The target is a MoaD/ThiS family protein from Thermodesulfobacteriota.

Target sequence: MNPDPNTTIRMFGVLYTLRRQSGLPPTARVFIPPEGRHCLDIAREVRLPVDKIEGVFINHTAYPPDRIIMPGDRVAFIPTGVPGSDWLSYSLRKNQESRH

Starting nanobody, numbered sequentially along the chain: EVQLVESGGGLVQPGGSLRLSCAASGRTSSLFAMAWYRQAPGKGRELVAFITVSGRTAYADSVKGRFTISRDNAKNTLYLQMNSLRPEDTAVYYCVAVVLTLREDEKNRFEPKEYWGQGTLVTVSS

This is the structural model for those sequences.
């Protein structure tokens, strides 16, 4: 029996776009047990390409993608290379006369 | 909340090498990225290289193939290995650390907070 989902996972940038192209909802609901789940295991469950994940927002702060997600956490995956989610990449592109 | 201390600068001949270090202390568990910037006399600051929390790196075109950025997570120390140095690499080099937060409002904005070191001088001259 699958437990009822208790946590909402959001995605930004290319991660969101990939879900839309696959016909999936813009957010995902998952079950997180009391001991938590590794964020990359969650990413695999919701079919995100882990090689396109830079990090994870947990309760408004960005962390490496090696964290354990607990029930009740506000969770959003951060893609690699997307302007606005990678300030240093954005700064390099802007200095090189990016079209943004 | 994050303090950065650079070291390893100095005088070196063209073609030489230097290794810069940057020790981070304070709330280092939430660092999203670290970078090296440099500022030559009379010029603005420019990004030299960065490394993200996932280990991805990028370099300014002027240093590609000569400089290597790396991080020792256990020591919270950022490095810049600089090889084949040229006179135009002369600058004050700054370590920068970025904490990224999500501002929860109607737009859900990303908010970077940058922390800067004091800088270390690299002089490349005959």
């Amino acid at each position: 029996m699958n437990p009822d989902p208790n946590t909402t996972i959001r995605m930004f940038g290319v991660l969101y776009t990939l879900r839309r192209q696959s016909g999936l909802p813009p957010t995902a609901r998952v079950f997180i047990p009391p001991e938590g789940r590794h964020c990359l295991d969650i990413a695999r469950e919701v079919r995100l390409p882990v090689d396109k994940i830079e990090g994870v927002f947990i309760n408004h702060t960005a962390y490496p993608p090696d964290r354990i997600i607990m029930p009740g956490d506000r969770v959003a995956f951060i893609p690699t290379g997307v302007p606005g989610s990678d300030w240093l990449s954005y700064s390099l592109r802007k200095n090189q006369e990016s079209r943004h | 909340e994050v303090q950065l201390v650079e070291s390893g600068g100095g005088l070196v001949q063209p073609g030489g090498s230097l290794r810069l270090s940057c020790a981070a202390s304070g709330r280092t568990s939430s660092l999203f990225a670290m970078a090296w910037y440099r500022q030559a006399p009379g010029k603005g600051r420019e990004l030299v290289a960065f490394i993200t929390v996932s280990g991805r790196t990028a370099y300014a075109d002027s240093v590609k193939g000569r400089f290597t950025i790396s991080r020792d997570n256990a020591k919270n120390t950022l490095y810049l290995q600089m090889n084949s140095l040229r006179p135009e690499d002369t600058a004050v080099y700054y370590c920068v650390a970025v904490v990224l937060t999500l501002r929860e409002d109607e737009k859900n904005r990303f908010e970077p907070k940058e922390y800067w070191g004091q800088g270390t001088l690299v002089t490349v001259s005959s």

Nothing here was measured; every structure and every effect on binding is a model's prediction.

Trial 1. Do S54M and R56K in CDR2, with L102V in CDR3, impair the nanobody's binding?

Result: Yes, predicted binding is impaired. In the starting design, S54 hydrogen-bonds to target E54, R56 forms a salt bridge with it, and L102 rests against target F57 and H60. The variant cannot be placed reliably, so its contacts are unknown. The starting design remains the baseline, the best so far, on which each new swap is made.

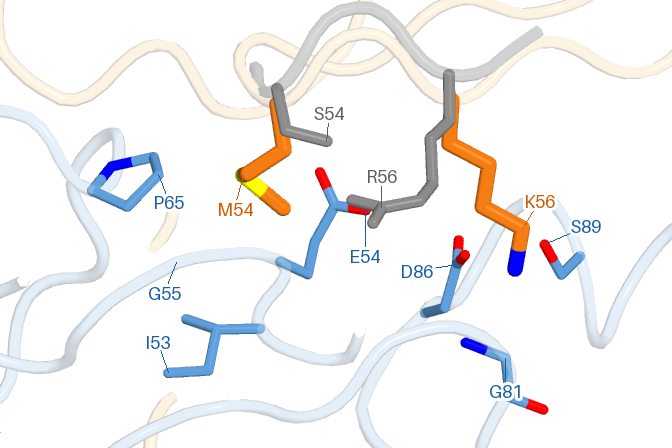
S54M and R56K laid onto the earlier pose near target E54, with old side chains gray, new ones orange and target residues blue. Here and below, any dashes link polar atoms that lie close in one sampled model; the text follows the consensus of the predictions, so the two can differ.

Trial 2. Does L102P in CDR3 disrupt association with the target?

Result: No, modelled association is about the same. Proline has no backbone NH to donate, and the backbone hydrogen bond with target H60 disappears. The binder shifts, bringing P102 against target F12 and pairing the S29 backbone with target A62, which may compensate. The baseline stays.

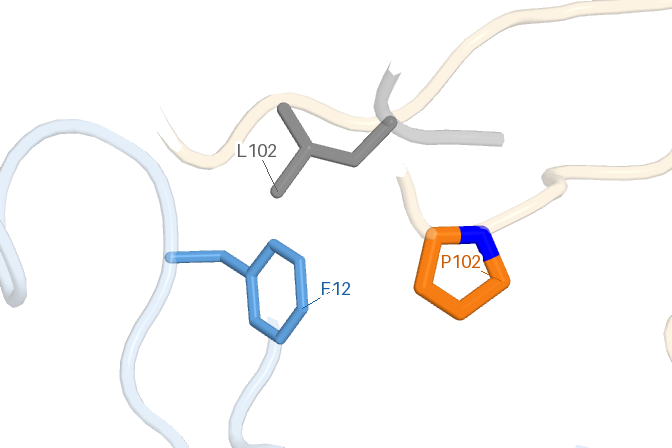
L102P beside target F12, with the old binder laid onto the new pose.

Trial 3. Does V98M in CDR3 strengthen or weaken the complex?

Result: It is predicted to strengthen it. Valine touched target L88, whereas the longer, flexible methionine reaches target V82 in a shifted pose. Binder E104 also gains a salt bridge to target R10, so the benefit may come partly from repositioning. V98M joins the baseline.

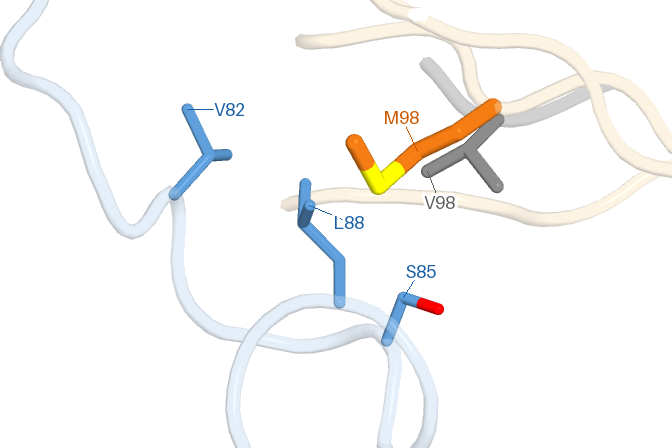
V98M near target V82, S85 and L88, with the old binder laid onto the new pose.

Trial 4. Would F50G and V53I in CDR2, plus R109Y in CDR3, make a stronger or weaker binder?

Result: Neither; predicted binding is comparable. Glycine gives up the ring that lay against target W87 and L88, while I53 adds target A62 to its contacts as the pose shifts. Position 109 only grazes target F12 either way. Losses and gains may cancel, and nothing is kept.

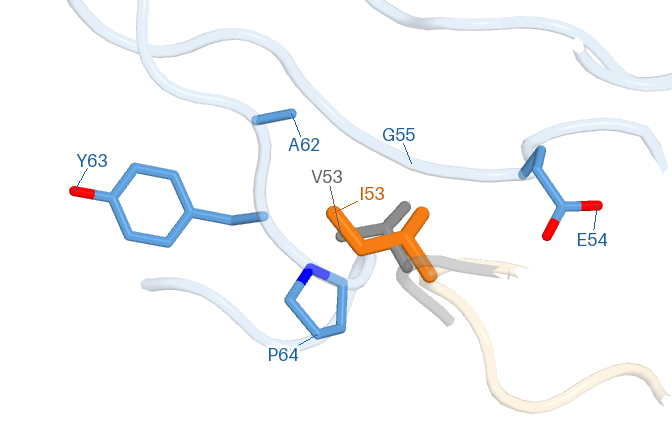
V53I beside target A62, Y63 and P64.

Trial 5. Would N108D in CDR3 disrupt binding?

Result: No, computed binding looks undisturbed. Asparagine hydrogen-bonded to the backbone of target M11 and touched target F12 and Y16. In a shifted pose, aspartate keeps the F12 contact and forms a salt bridge with target R10, apparently an even trade. The baseline keeps N108.

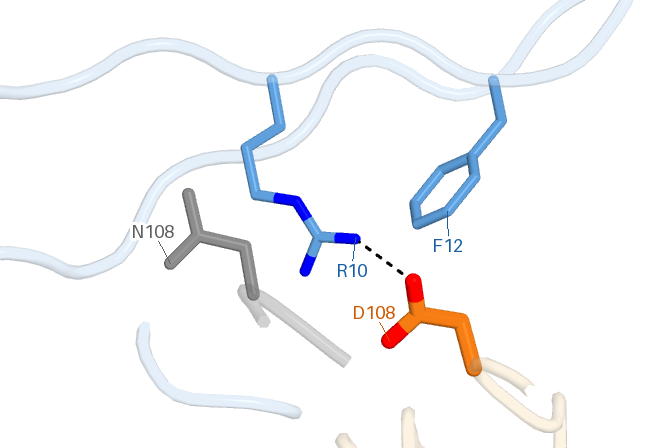
N108D near target R10 and F12, with the old binder laid onto the new pose.

Trial 6. Should a variant with F50D in CDR2 and L102G and N108Q in CDR3 bind worse than the baseline?

Result: Yes, it is expected to bind worse, and is dropped. D50 loses target W87 and puts a charge beside the nonpolar target L88. G102 trades contact with target F12 and F57 for hydrogen bonds to target H60, and Q108 finds no lasting partner. Any of these could contribute.

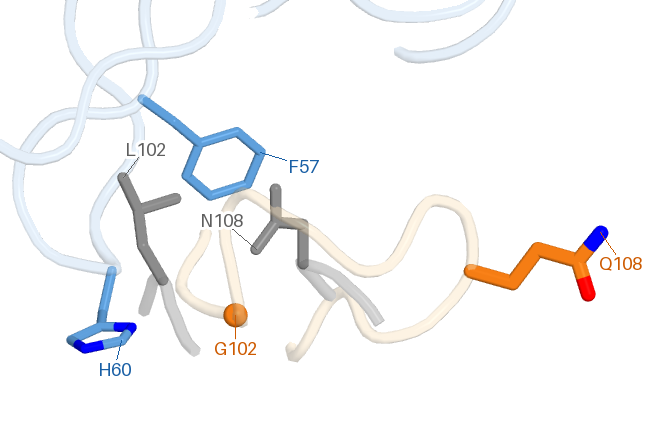
N108Q and L102G with target F57 and H60, the old binder laid onto the new pose.

Trial 7. Does M98I in CDR3 impair binding?

Result: Yes, predicted binding is impaired. Isoleucine meets target W87 and L88 instead of V82, the pose shifts, and binder E104 loses its salt bridge to target R10. Like valine, isoleucine branches close to the backbone and may lack methionine's reach. M98 stays.

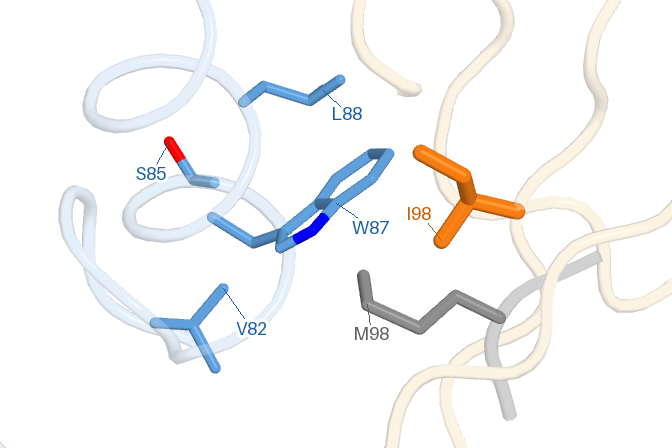
M98I among target V82, W87 and L88.

Trial 8. Do L31I in CDR1 and F110L and K113E in CDR3 disrupt association?

Result: No, modelled association improves. The smaller L110 keeps phenylalanine's nonpolar contacts with target F12, I78, P79 and V82, losing only P83. Position 31 still just brushes target A62, and 113 has no stable partner. The contacts do not explain the gain, but all three swaps enter the baseline.

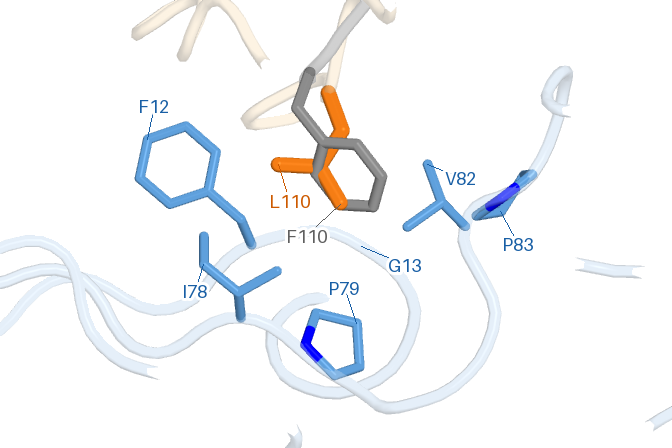
F110L among target F12, I78, P79, V82 and P83.

Trial 9. Do F50G in CDR2 and M98I and N108P in CDR3 strengthen or weaken the complex?

Result: Neither, by prediction. Positions 50 and 98 both let go of target L88. P108 loses hydrogen bonds to target M11 and G13 but adds contact with target P26. Why M98I is tolerated in this setting is unclear from the contacts. The baseline is unchanged.

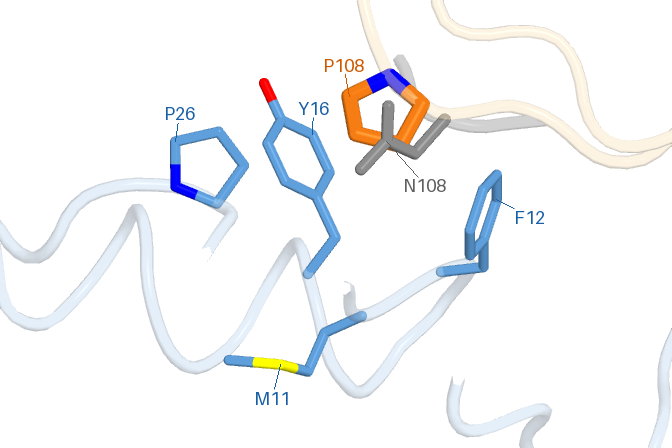
N108P near target M11, F12, Y16 and P26.

Trial 10. Would V53F and S54Y in CDR2, with K107M in CDR3, give a stronger or weaker binder?

Result: A far weaker one is predicted, so none is kept. V53 sat against target A62 and Y63, S54 hydrogen-bonded to target E54, and K107 hardly reached target Y16. Two adjacent aromatic rings may crowd a spot that held small residues, though there is no dependable pose to confirm this.

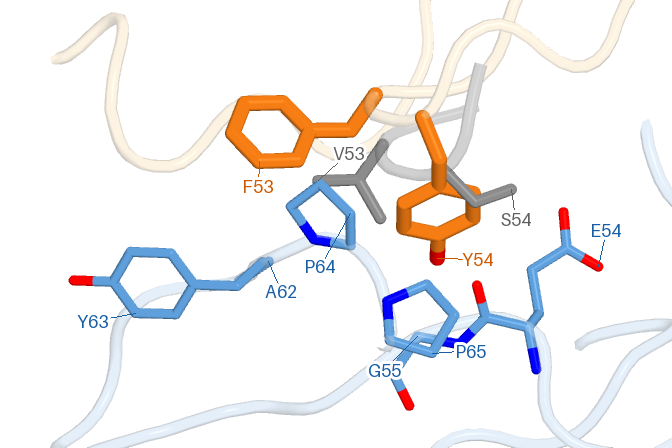
V53F and S54Y near target E54, A62 and Y63.

Trial 11. Would S29G in CDR1, F50Y in CDR2 and E114D in CDR3 disrupt binding?

Result: No, they enhance predicted binding. G29 loses contact with target T61 but keeps its backbone hydrogen bond to target A62. Y50 still lays a ring against target W87 and L88, and the shorter D114 still hydrogen-bonds to that tryptophan. No new contact accounts for the improvement. All three are carried forward.

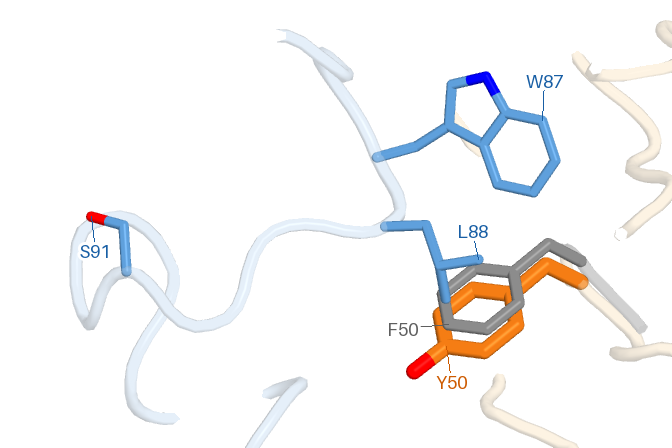
F50Y beside target W87, L88 and S91.

Trial 12. Should S54I in CDR2, with L100M and N108M in CDR3, leave binding worse than the baseline's?

Result: Yes, far worse in the model. I54 has no hydroxyl to offer target E54, and binder T52 loses its hydrogen bond there too. M108 loses the bond to target M11, while M100 keeps leucine's partners. The missing polar contacts are a plausible cause, and the baseline stands.

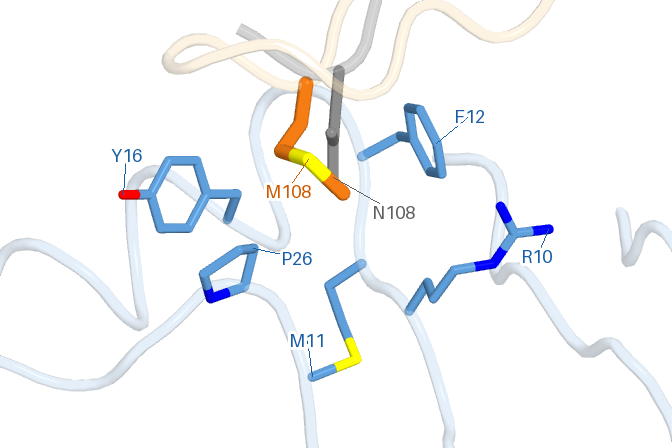
N108M near target M11, F12, Y16 and P26.

Trial 13. Do I31M in CDR1 and A58K and Y59H in CDR2 impair binding?

Result: Yes, computed binding is impaired. Position 31 only skims target A62, and 58 and 59 make no consistent contact before or after. The pose shifts and framework residue L47 leaves target W87, suggesting an indirect effect. The swaps are discarded.

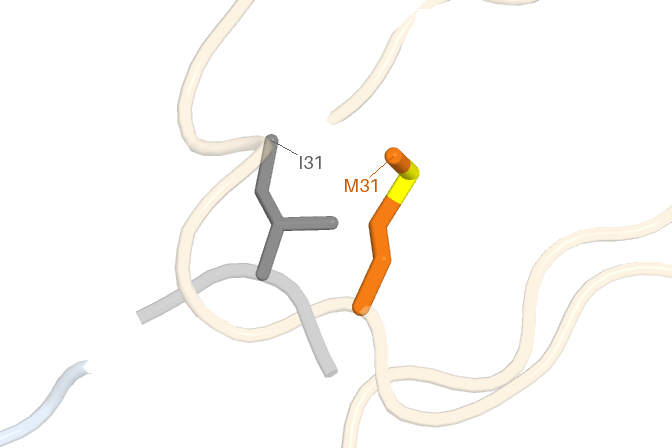
I31M, with no target residue close enough to draw.

Trial 14. Do F32K and M34W in CDR1, with T52R in CDR2, disrupt association?

Result: Yes, predicted association is severely disrupted. K32 and R52 both form salt bridges with target E54, but binder S54 and R56 lose their bonds to it. The F32 ring's contact with target G55 and F57 also goes, while position 34 stays marginal. The new charges seem to displace an existing network, and none of the swaps is kept.

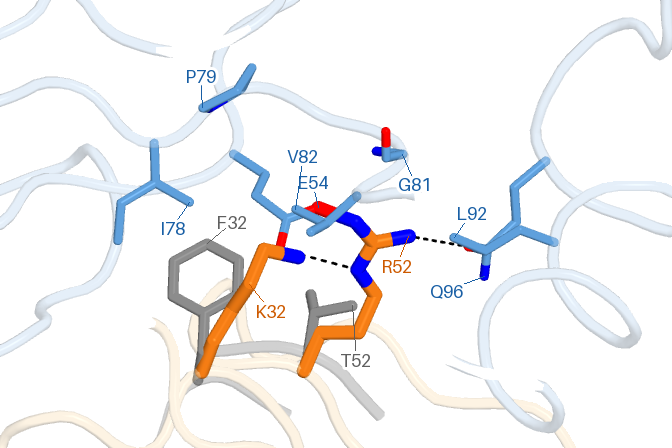
F32K and T52R near target E54, I78 and V82.

Trial 15. Do G29D in CDR1 and L102K and D114N in CDR3 strengthen or weaken the complex?

Result: They weaken the modelled complex. L102 nestled against target F12, F57 and I78, whereas lysine hovers near target R10, H60 and R74, where the arginines may repel it. N114 loses the hydrogen bond to target W87, and D29 keeps its backbone pairing. The baseline holds.

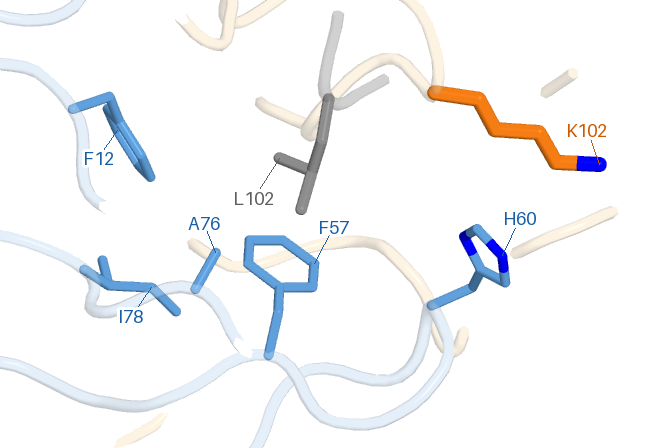
L102K near target F12, F57, H60 and I78.

Trial 16. Would G29S in CDR1, Y50G in CDR2 and L102I in CDR3 make a stronger or weaker binder?

Result: Weaker, by prediction. S29 regains target T61, but G50 gives up the ring against target W87 and L88, and I102 no longer reaches target I78. Since glycine at 50 was tolerated in earlier combinations, the losses may add up here. Nothing is carried forward.

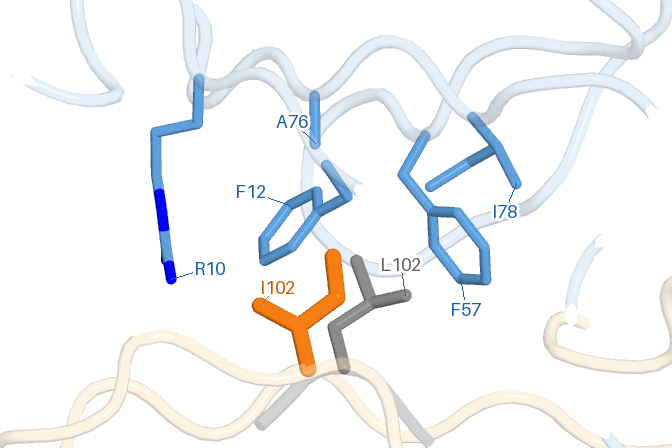
L102I beside target F12, F57 and I78.

Trial 17. Would L110E in CDR3 disrupt binding?

Result: Yes, predicted binding falls sharply. Leucine sat among target F12, I78, P79 and V82. Glutamate retains only F12 of these and forms salt bridges with target R10 and R74 as the pose shifts. Those ion pairs apparently cannot repay the lost hydrophobic contact, so L110 stays.

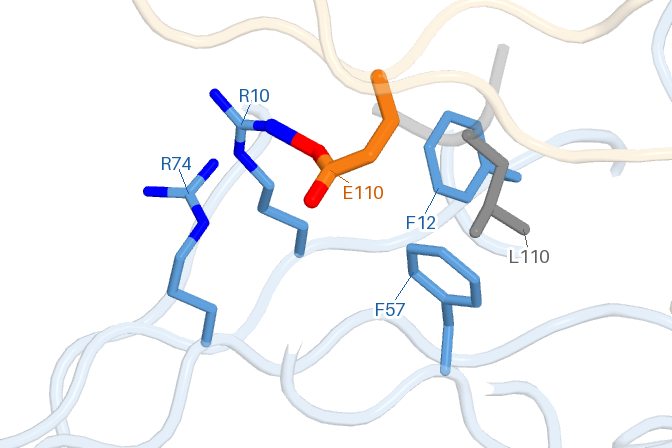
L110E near target R10, F12 and R74, with the old binder laid onto the new pose.

Trial 18. Should the CDR3 variant D114E bind worse than the baseline?

Result: No, it is expected to bind about as well. The longer acid trades a hydrogen bond with target W87 for one with target Y90, and leans against that tyrosine. Either acid seems able to find a partner here. The baseline keeps D114.

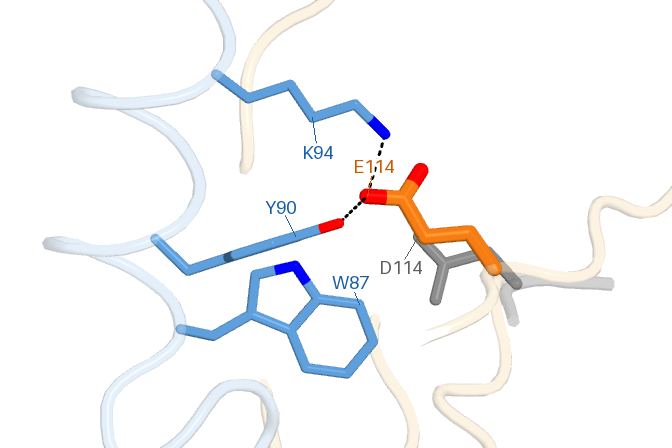
D114E near target W87, Y90 and K94.

Trial 19. Do R56Y and A58H in CDR2, with L100M in CDR3, impair binding?

Result: Yes, predicted binding is greatly impaired. Y56 loses arginine's salt bridge to target E54 and its hydrogen bond to the backbone of target T80. M100 keeps target F57 but loses V82, and H58 stays unengaged. Losing arginine is a likely contributor, though it was not tested alone. The baseline stays.

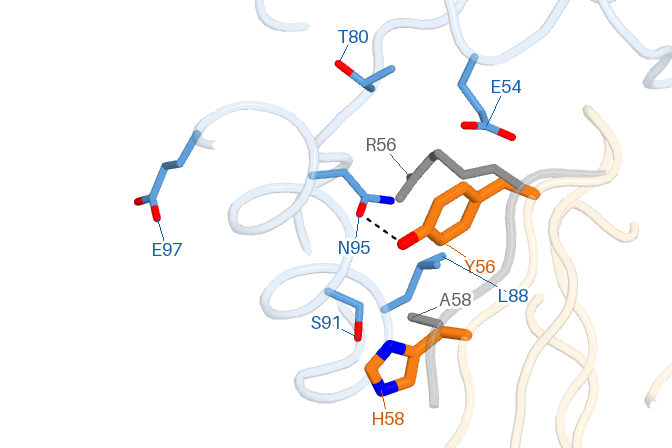
R56Y and A58H near target E54, T80 and L88.

The best design comes from trial 11 and is predicted to bind far better than the start, with a confidently modelled interface. It carries S29G, L31I, F50Y, V98M, F110L, K113E and E114D.

Final sequence: EVQLVESGGGLVQPGGSLRLSCAASGRTGSIFAMAWYRQAPGKGRELVAYITVSGRTAYADSVKGRFTISRDNAKNTLYLQMNSLRPEDTAVYYCVAMVLTLREDEKNRLEPEDYWGQGTLVTVSS

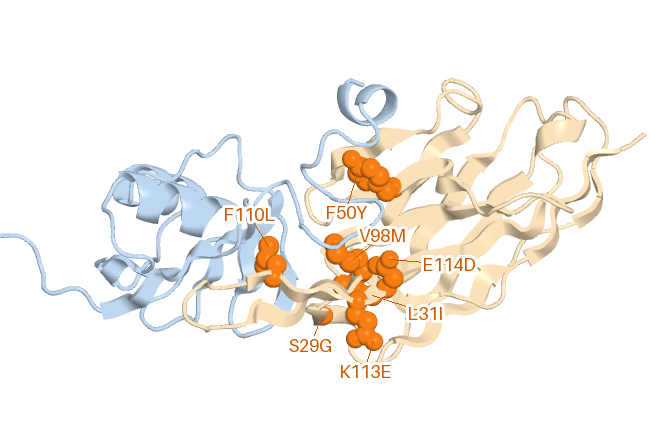
The final complex, with the target pale blue, the binder pale orange and side chains that differ from the start as orange spheres.

For this target, the predictions favor nonpolar side chains over target F12, F57, I78 and V82, supplied by binder F32, M98, L100, L102 and L110. Single swaps give the clearest evidence: methionine beats valine and isoleucine at 98, and leucine far outperforms glutamate at 110. Target W87 is surrounded by binder residues including Y37, L47, Y50 and M98, although the ring at 50 is sometimes dispensable.

The predictions also favor small hydroxyl side chains at binder 52 and 54 and arginine at 56, all bonding to target E54. Every combination that altered one of them fared worse. Binder E104 pairs with target R10 and R74, while 108 tolerates asparagine or aspartate and 114 takes either acid. The changes to avoid are bulky replacements around target E54 and charges on the hydrophobic patch, even when they bring new salt bridges.